A leucine in a loop near the C terminus marks this site on the Brevibacillus UPF0102 protein BRLA_c033240. The starting nanobody gathers several side chains around that leucine and extends onto a neighbouring helix.

Target: MTDRRRLIGQIGESRACDYLESLGYSIIGRNVRLSQGEIDIIAMEQRTVVFVEVRSRIGKKGVTPRYGSPVESITPRKQQKLRQLALAYLQNHTQSYDSFRIDAIAVWIPPDLSLSGEGLEHYKCI

Starting nanobody: QVQLVESGGGVVQAGGSLRLSCAASGSDFRIYGMAWYRQAPGNVRRLVAAIYVRFGITNYEDSVRGRFTISRDNAENTVSLQMNSLKPEDTAIYYCNVRARRPGAGSADDSWGQGTQVTVSS

This is the structural model for those sequences.
């Protein structure tokens, strides 16, 4: 069970990275651990540093929930925590940037973990 | 459009081995994942094994775990399935599947091979 959850998360992060690169983002960090927590993906969109929270669930986009999308589980407290992590990261890095933002990516993954290409939504500036 | 050609199918005795190969060709694309599916007569097509290219993540159907190995050639757009300890229930048409995206495309597309027959006799 724990191994399957880890696999689902890894698949979701892989798909999120591939999606962001397809839009021209550069991936500059993944599963970046700080003393205060972990950042799933750090990317650059031109001169903007983008911190991405990835939420993966078994299911199919548009069919799955009466209970809300994967991104609806990102509470105001979690959003505040992500901002604190982003600022901590930026304090310790010398890269040049004009701005930063925090995004979420929801990934729906088929129950058999097949490659099926559906089920990704990108929410900017959360 | 990505074109896929499977090879390596055939007839083999139970306990034997086969290696399937799938070559992807076409113009300018980036492969994100490759997989093998199989379809026995009267049944739906089902996943056998998958590999996600970015992190080398692999996944196997339970009935083939430990017997089958999916691998990707590091220099080529080729995916292979090494099938060991074959059983009659592994008899099926095996299909290569590739998930790829062209530069600038908004979403990735799935491409499918024409299939290759594997027959395991008892």
């Amino acid at each position: 069970m724990t191994d399957r959850r880890r696999l689902i998360g890894q698949i979701g992060e892989s798909r999120a990275c591939d999606y962001l690169e397809s839009l021209g983002y550069s991936i500059i960090g993944r599963n970046v651990r700080l003393s205060q927590g972990e950042i799933d993906i750090i990317a650059m969109e031109q001169r903007t540093v983008v911190f991405v929270e990835v939420r993966s669930r078994i299911g199919k986009k548009g069919v799955t929930p009466r209970y809300g999308s994967p991104v609806e589980s990102i509470t105001p407290r979690k959003q505040q925590k992500l901002r604190q992590l982003a600022l901590a990261y930026l304090q310790n890095h010398t890269q040049s940037y004009d701005s930063f933002r925090i995004d979420a990516i929801a990934v729906w993954i088929p129950p058999d973990l097949s490659l099926s290409g559906e089920g990704l939504e990108h929410y900017k500036c959360i | 459009q990505v074109q896929l050609v499977e090879s390596g199918g055939g007839v083999v005795q139970a306990g034997g081995s086969l290696r399937l190969s799938c070559a992807a060709s076409g113009s300018d694309f980036r492969i994100y994942g490759m997989a093998w599916y199989r379809q026995a007569p009267g049944n739906v097509r089902r996943l056998v094994a998958a590999i996600y290219v970015r992190f080398g993540i692999t996944n196997y159907e339970d009935s083939v775990r430990g017997r089958f190995t999916i691998s990707r050639d590091n220099a080529e757009n080729t995916v292979s399935l090494q099938m060991n300890s074959l059983k009659p229930e592994d008899t099926a048409i095996y299909y290569c599947n590739v998930r790829a995206r062209r530069p600038g495309a908004g979403s990735a597309d799935d491409s499918w091979g024409q299939g290759t027959q594997v027959t395991v006799s008892s």

All structures and binding changes described here are computed by a model, not measured. Numbering runs sequentially along each chain and follows no antibody scheme. The leucine is target L115, and the helix presents target residues from L7 to L23. Mutations are always in the binder, and each variant is built on and compared with the reference, the best design so far.

The first variant is R101Y, in CDR3, where the arginine touches only target S22. It is predicted to bind more tightly than the starting design and becomes the reference. The tyrosine lies against target D18, Y19 and S22 and hydrogen bonds to target R15, while binder Y32 gains hydrogen bonds to target R15 and E118. A flat ring probably covers this helix face better than a flexible, charged chain.

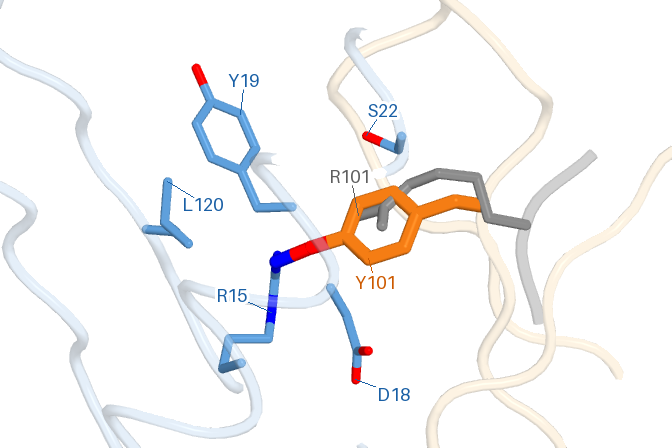
R101Y beside target R15, D18, Y19 and S22, with the old side chain gray, the new one orange and target residues blue. Dashes in these pictures mark polar contacts in a single prediction; some don't hold up in repeat predictions, and the text doesn't count them.

Y101D/G106T replaces that ring along with a CDR3 glycine that grazes target Y19, S22 and L23. The pair is predicted to be very damaging. The aspartate finds no stable partner, the threonine only brushes target G117, and the binder shifts. Losing the ring and placing an acid near target D18 could both contribute, though the two mutations are not separated.

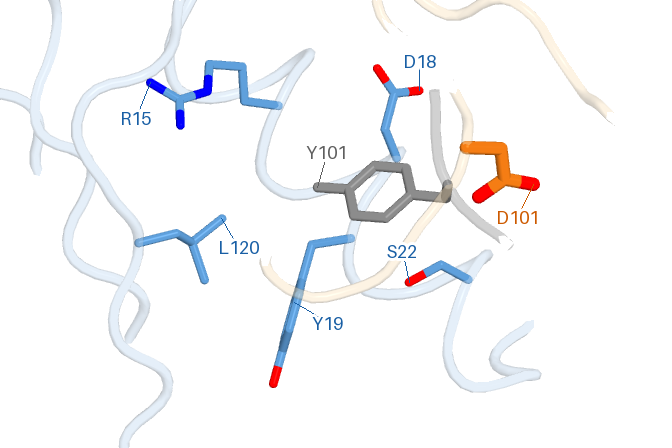
Y101D with target R15, D18, Y19 and S22.

R54F changes a CDR2 arginine that rests on target C17 and forms salt bridges with target D18 and E21. Binding is predicted to diminish sharply. The model cannot place this variant reliably, so its contacts are unknown, but phenylalanine has no charge with which to pair with the two acids.

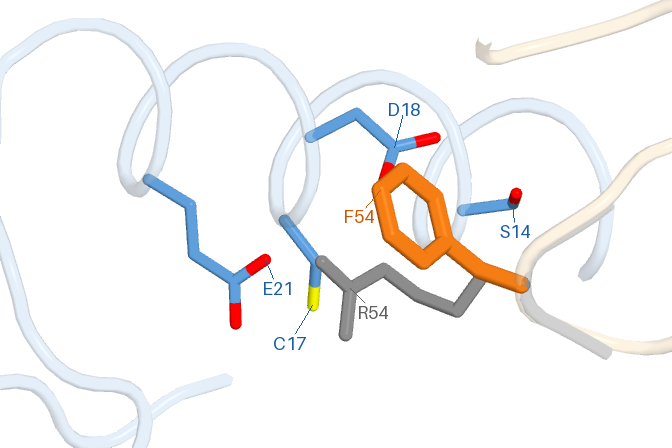
R54F laid onto the reference pose, near target S14, C17, D18 and E21.

R99T/G106F alters two CDR3 positions. Binder R99 lies against target L115 and hydrogen bonds to its backbone, close to the like charge of target R15, while G106 skims the helix. This variant is predicted to bind much more weakly. The phenylalanine reaches target L23, but the threonine hardly meets target L115. The lost hold on the loop may outweigh any relief of repulsion, or the bulk at 106 may be responsible.

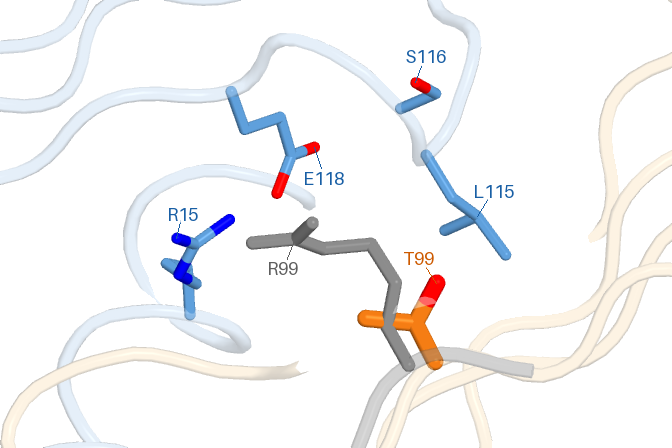
R99T with target R15, L115, S116 and E118.

In CDR1, Y32I replaces a tyrosine that contacts target R15 and D18 and hydrogen bonds to target R15 and E118. The mutation is predicted to be advantageous and is carried forward. Isoleucine keeps the contact with target R15 and D18 without either hydrogen bond, and binder A105 gains a backbone hydrogen bond with target S22. The smaller side chain may let CDR3 settle against the helix.

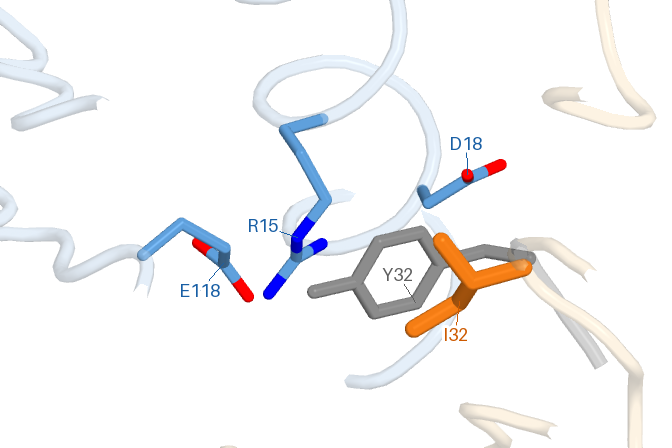
Y32I with target R15, D18 and E118.

Y52N/Y101F changes a CDR2 tyrosine lying on target I11 and L115, and the CDR3 tyrosine, now on target D18 and S22. Together they are predicted to boost binding, and both enter the reference. Asparagine keeps the old contacts and adds hydrogen bonds to target S14 and the L115 backbone. Phenylalanine covers target R15, D18, Y19 and S22. The pose shifts, bringing binder A50 onto the target loop as A35 and Y37 lose contacts there. A short polar bridge between helix and loop plausibly helps, though this pair alone cannot assign the credit.

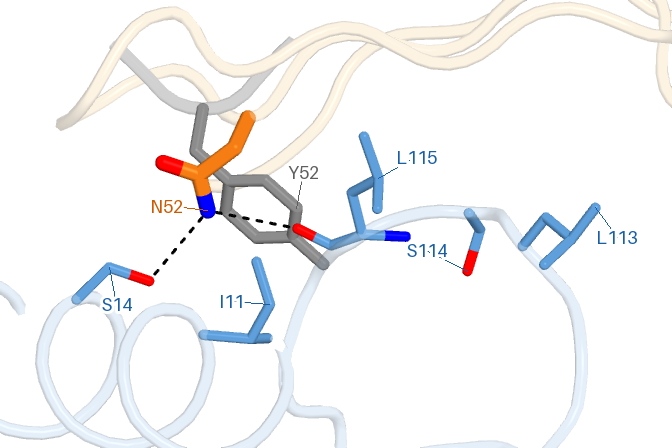
Y52N with target I11, S14, S114 and L115.

F55L/R99T replaces a CDR2 ring that touches target Q10, S14 and R30, and the arginine that now hydrogen bonds to target S114 and S116. It is predicted to be tolerated, with little change, and the reference stays. The binder docks differently, however, with the leucine faintly touching target S69, E72 and Y123 and the threonine on target Y19 and L23. The result therefore says little about whether the original pose can spare either residue.

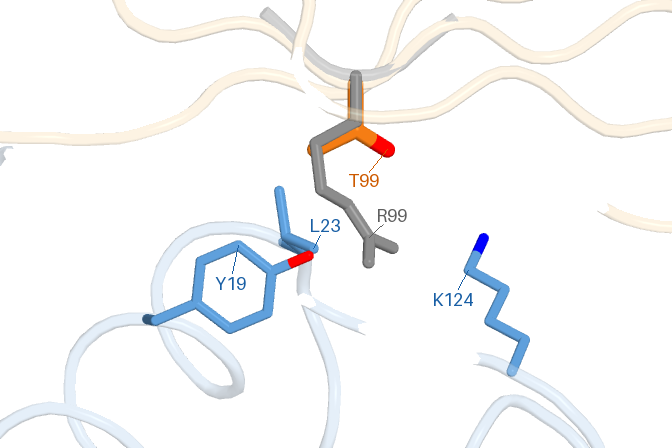
R99T near target Y19, L23 and K124, with the reference binder laid onto the new pose.

I32L/G106P swaps the isoleucine on target R15, D18 and S116, and the glycine whose backbone now pairs with target L120. The combination is predicted to be very harmful, and no dependable pose emerges. Proline lacks an amide hydrogen and restricts the backbone, so it could disrupt that pairing, but the leucine may also contribute.

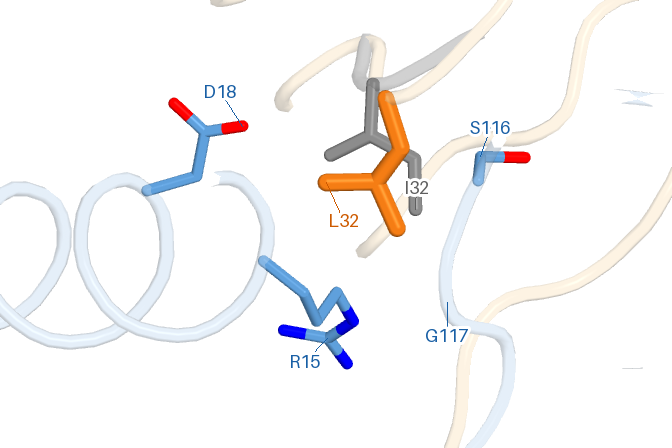
I32L laid onto the reference pose, near target R15, D18, S116 and G117.

G33N/N52L changes a CDR1 glycine that just reaches target S116, and the asparagine bridging target S14 and L115. Much weaker binding is predicted. The nanobody moves to another surface, where N33 hydrogen bonds to target Y97 and L52 meets target L87 and F100. Leucine cannot make the polar bridge, and a side chain at 33 may crowd the loop; either could disfavor the original site.

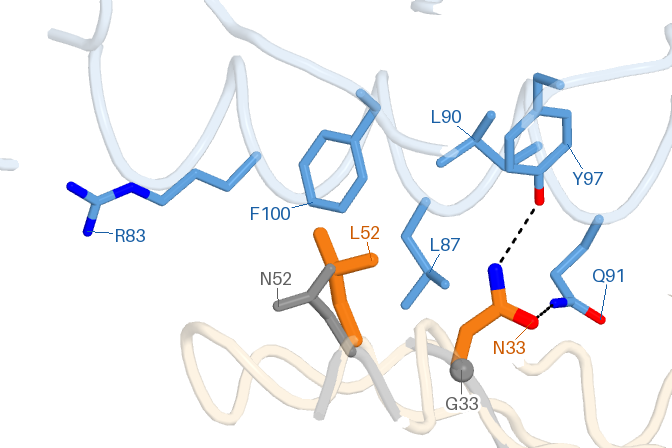
G33N/N52L near target L87, Y97 and F100, with the reference binder laid onto the new pose.

R54K puts lysine in place of the arginine that lies along target S14 and C17 and pairs with target D18 and E21. It is predicted to diminish binding greatly. Lysine keeps the salt bridge to target D18 and hydrogen bonds to target S14, but the bridge to target E21 disappears, the pose shifts, and binder N52 loses its bond to target S14. Charge alone seems insufficient, and arginine's broad guanidinium group probably matters too.

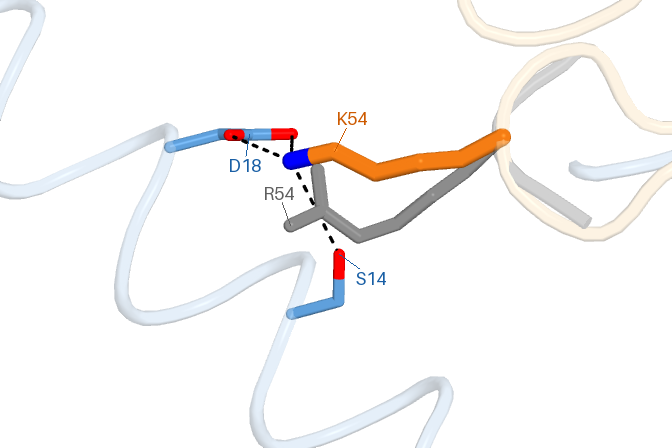
R54K near target S14 and D18, with the reference binder laid onto the new pose.

F101G removes the ring that covers target R15, D18, Y19 and S22. This is predicted to be highly damaging, and the binder's placement becomes uncertain. Glycine offers no side-chain surface and may loosen CDR3, consistent with a preference for an aromatic residue here.

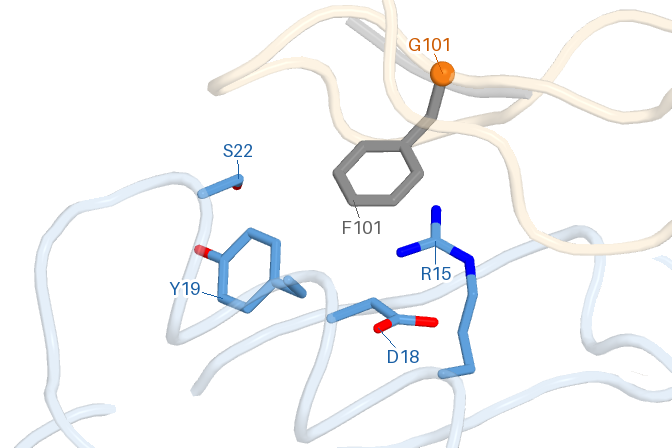
F101G laid onto the reference pose, near target R15, D18, Y19 and S22.

N52Y/R54K exchanges both the asparagine bonded to target S14 and L115 and the arginine paired with target D18 and E21. The variant is predicted to bind far more weakly. In a shifted pose, tyrosine contacts target I11, R15 and L115 and hydrogen bonds to target E118, but the asparagine's bridge is gone. Lysine retains both salt bridges this time, so those pairings by themselves do not appear to be enough.

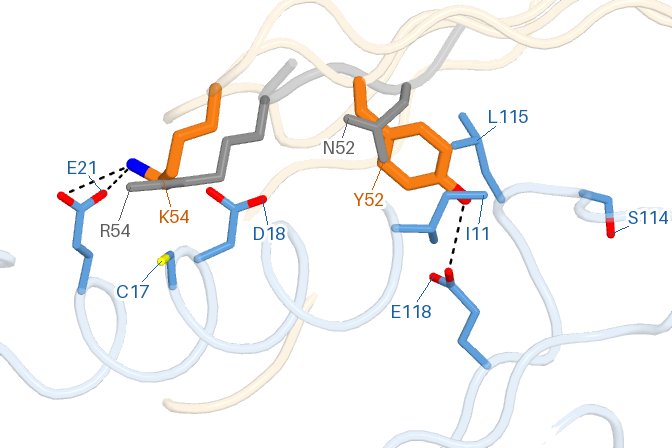
N52Y/R54K with target I11, D18, E21, L115 and E118.

P103I replaces a CDR3 proline resting on target S22. The prediction is a steep fall in binding, with no trustworthy pose to explain it. Proline may hold the turn that presents the following backbone to the target.

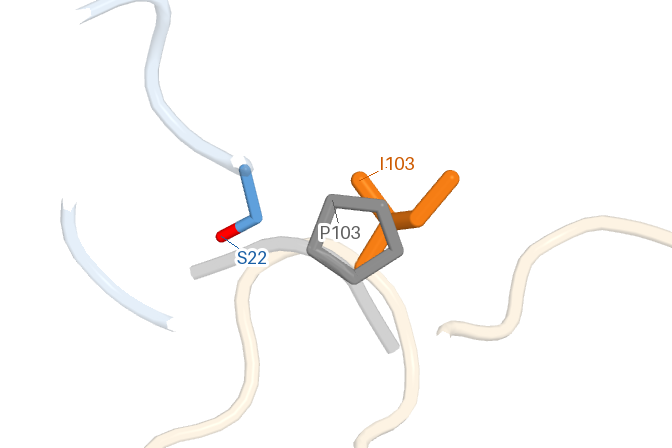
P103I laid onto the reference pose, near target S22.

N52Q/I57L lengthens the bridging asparagine and reshapes a CDR2 isoleucine on target L7 and Q10. These mutations are predicted to be strongly harmful together. Leucine keeps the same partners, and glutamine still bonds to target S14 but loses target I11 and the bond to the L115 backbone. Binder R99 also trades hydrogen bonds to target S114 and S116 for one to the target G117 backbone. The extra methylene may spoil the spacing, although its effect is not isolated.

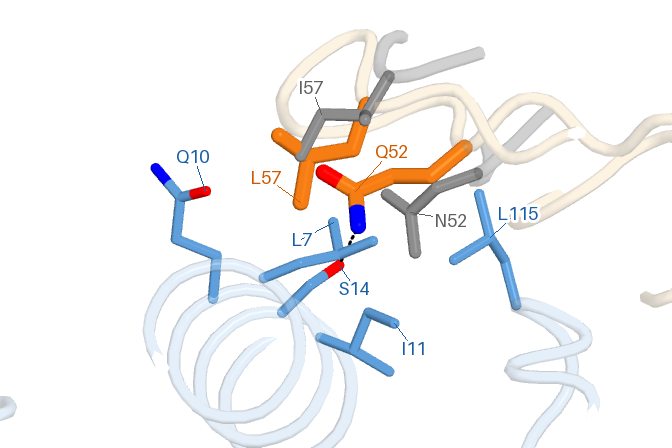
N52Q/I57L with target L7, Q10, I11, S14 and L115.

N52Y alone returns the starting tyrosine to the position linking target S14 and L115. It is predicted to bind more weakly. The ring touches target I11 and L115 without either hydrogen bond, and binder A35 and Y37 return to the loop in place of A50. This supports a benefit from asparagine itself, and suggests that lysine added to the larger loss in N52Y/R54K.

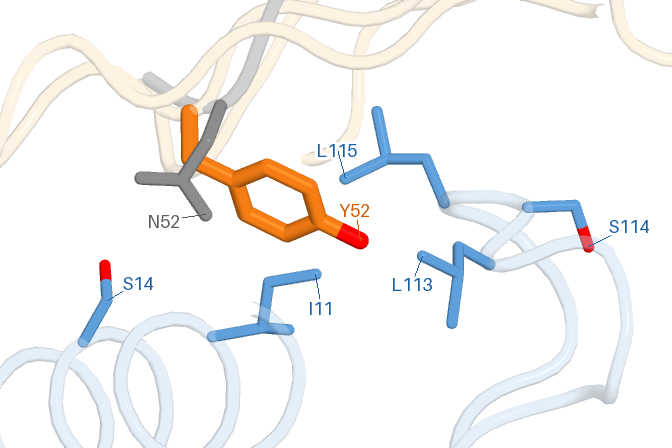
N52Y with target I11, S14, S114 and L115.

G104S/A105I enlarges two CDR3 residues whose backbones hydrogen bond to target S22 and R15, respectively. The change is predicted to be severely damaging, and the model settles on no clear arrangement. Small residues may be needed for this stretch to approach the helix, though either mutation could be at fault.

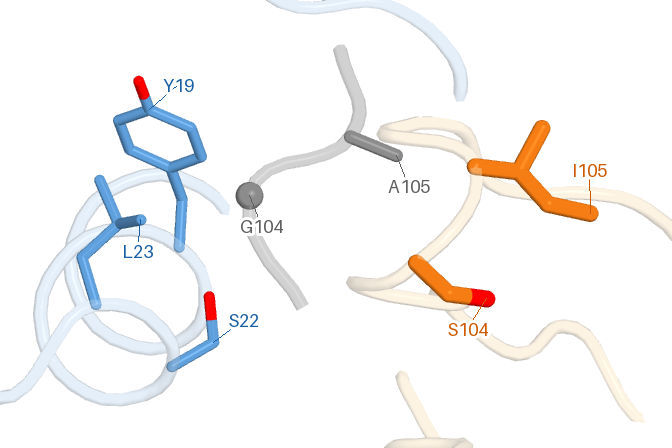
G104S/A105I laid onto the reference pose, near target Y19, S22 and L23.

G106F adds a ring to the glycine that shares a backbone hydrogen bond with target L120. Binding is predicted to diminish greatly. Phenylalanine keeps that bond, contacts target Y19 and L120, and adds a backbone bond to target R15, while binder A108 loses its packing against target E118. These contacts do not explain so large a loss. The loop may need a backbone shape that glycine adopts most easily.

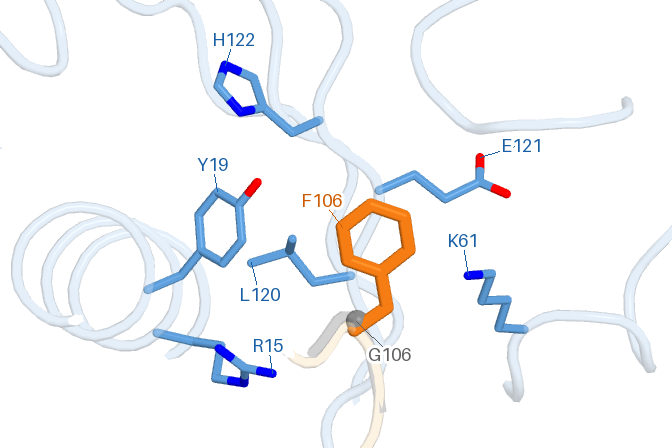
G106F with target R15, Y19, K61 and L120.

The best design overall is the reference established by Y52N/Y101F. It carries Y32I/Y52N/R101F relative to the starting nanobody and is predicted to bind much more tightly than it.

Final design: QVQLVESGGGVVQAGGSLRLSCAASGSDFRIIGMAWYRQAPGNVRRLVAAINVRFGITNYEDSVRGRFTISRDNAENTVSLQMNSLKPEDTAIYYCNVRAFRPGAGSADDSWGQGTQVTVSS

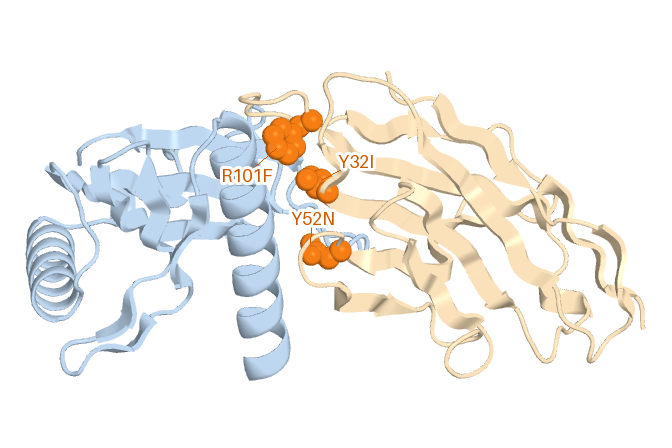
The final complex, with the target pale blue, the binder pale orange and the side chains of Y32I/Y52N/R101F as orange spheres.

The predictions favor a binder that holds the target's helix and its L115 loop together. On the helix, they favor an aromatic ring at binder position 101, over target R15, D18, Y19 and S22, isoleucine over tyrosine at 32, and arginine at 54 to meet target D18 and E21. Between helix and loop, they favor asparagine at 52, a short amide that bonds to both target S14 and the L115 backbone. Binder F55, I57 and R99 add supporting contacts, though none is tested alone.

In CDR3, the predictions favor keeping P103 and the small residues G104, A105 and G106, which bond to the target through their backbones. They argue against adding bulk to that stretch, removing the ring at 101, enlarging the residue at 52, or replacing the arginine at 54, even with lysine.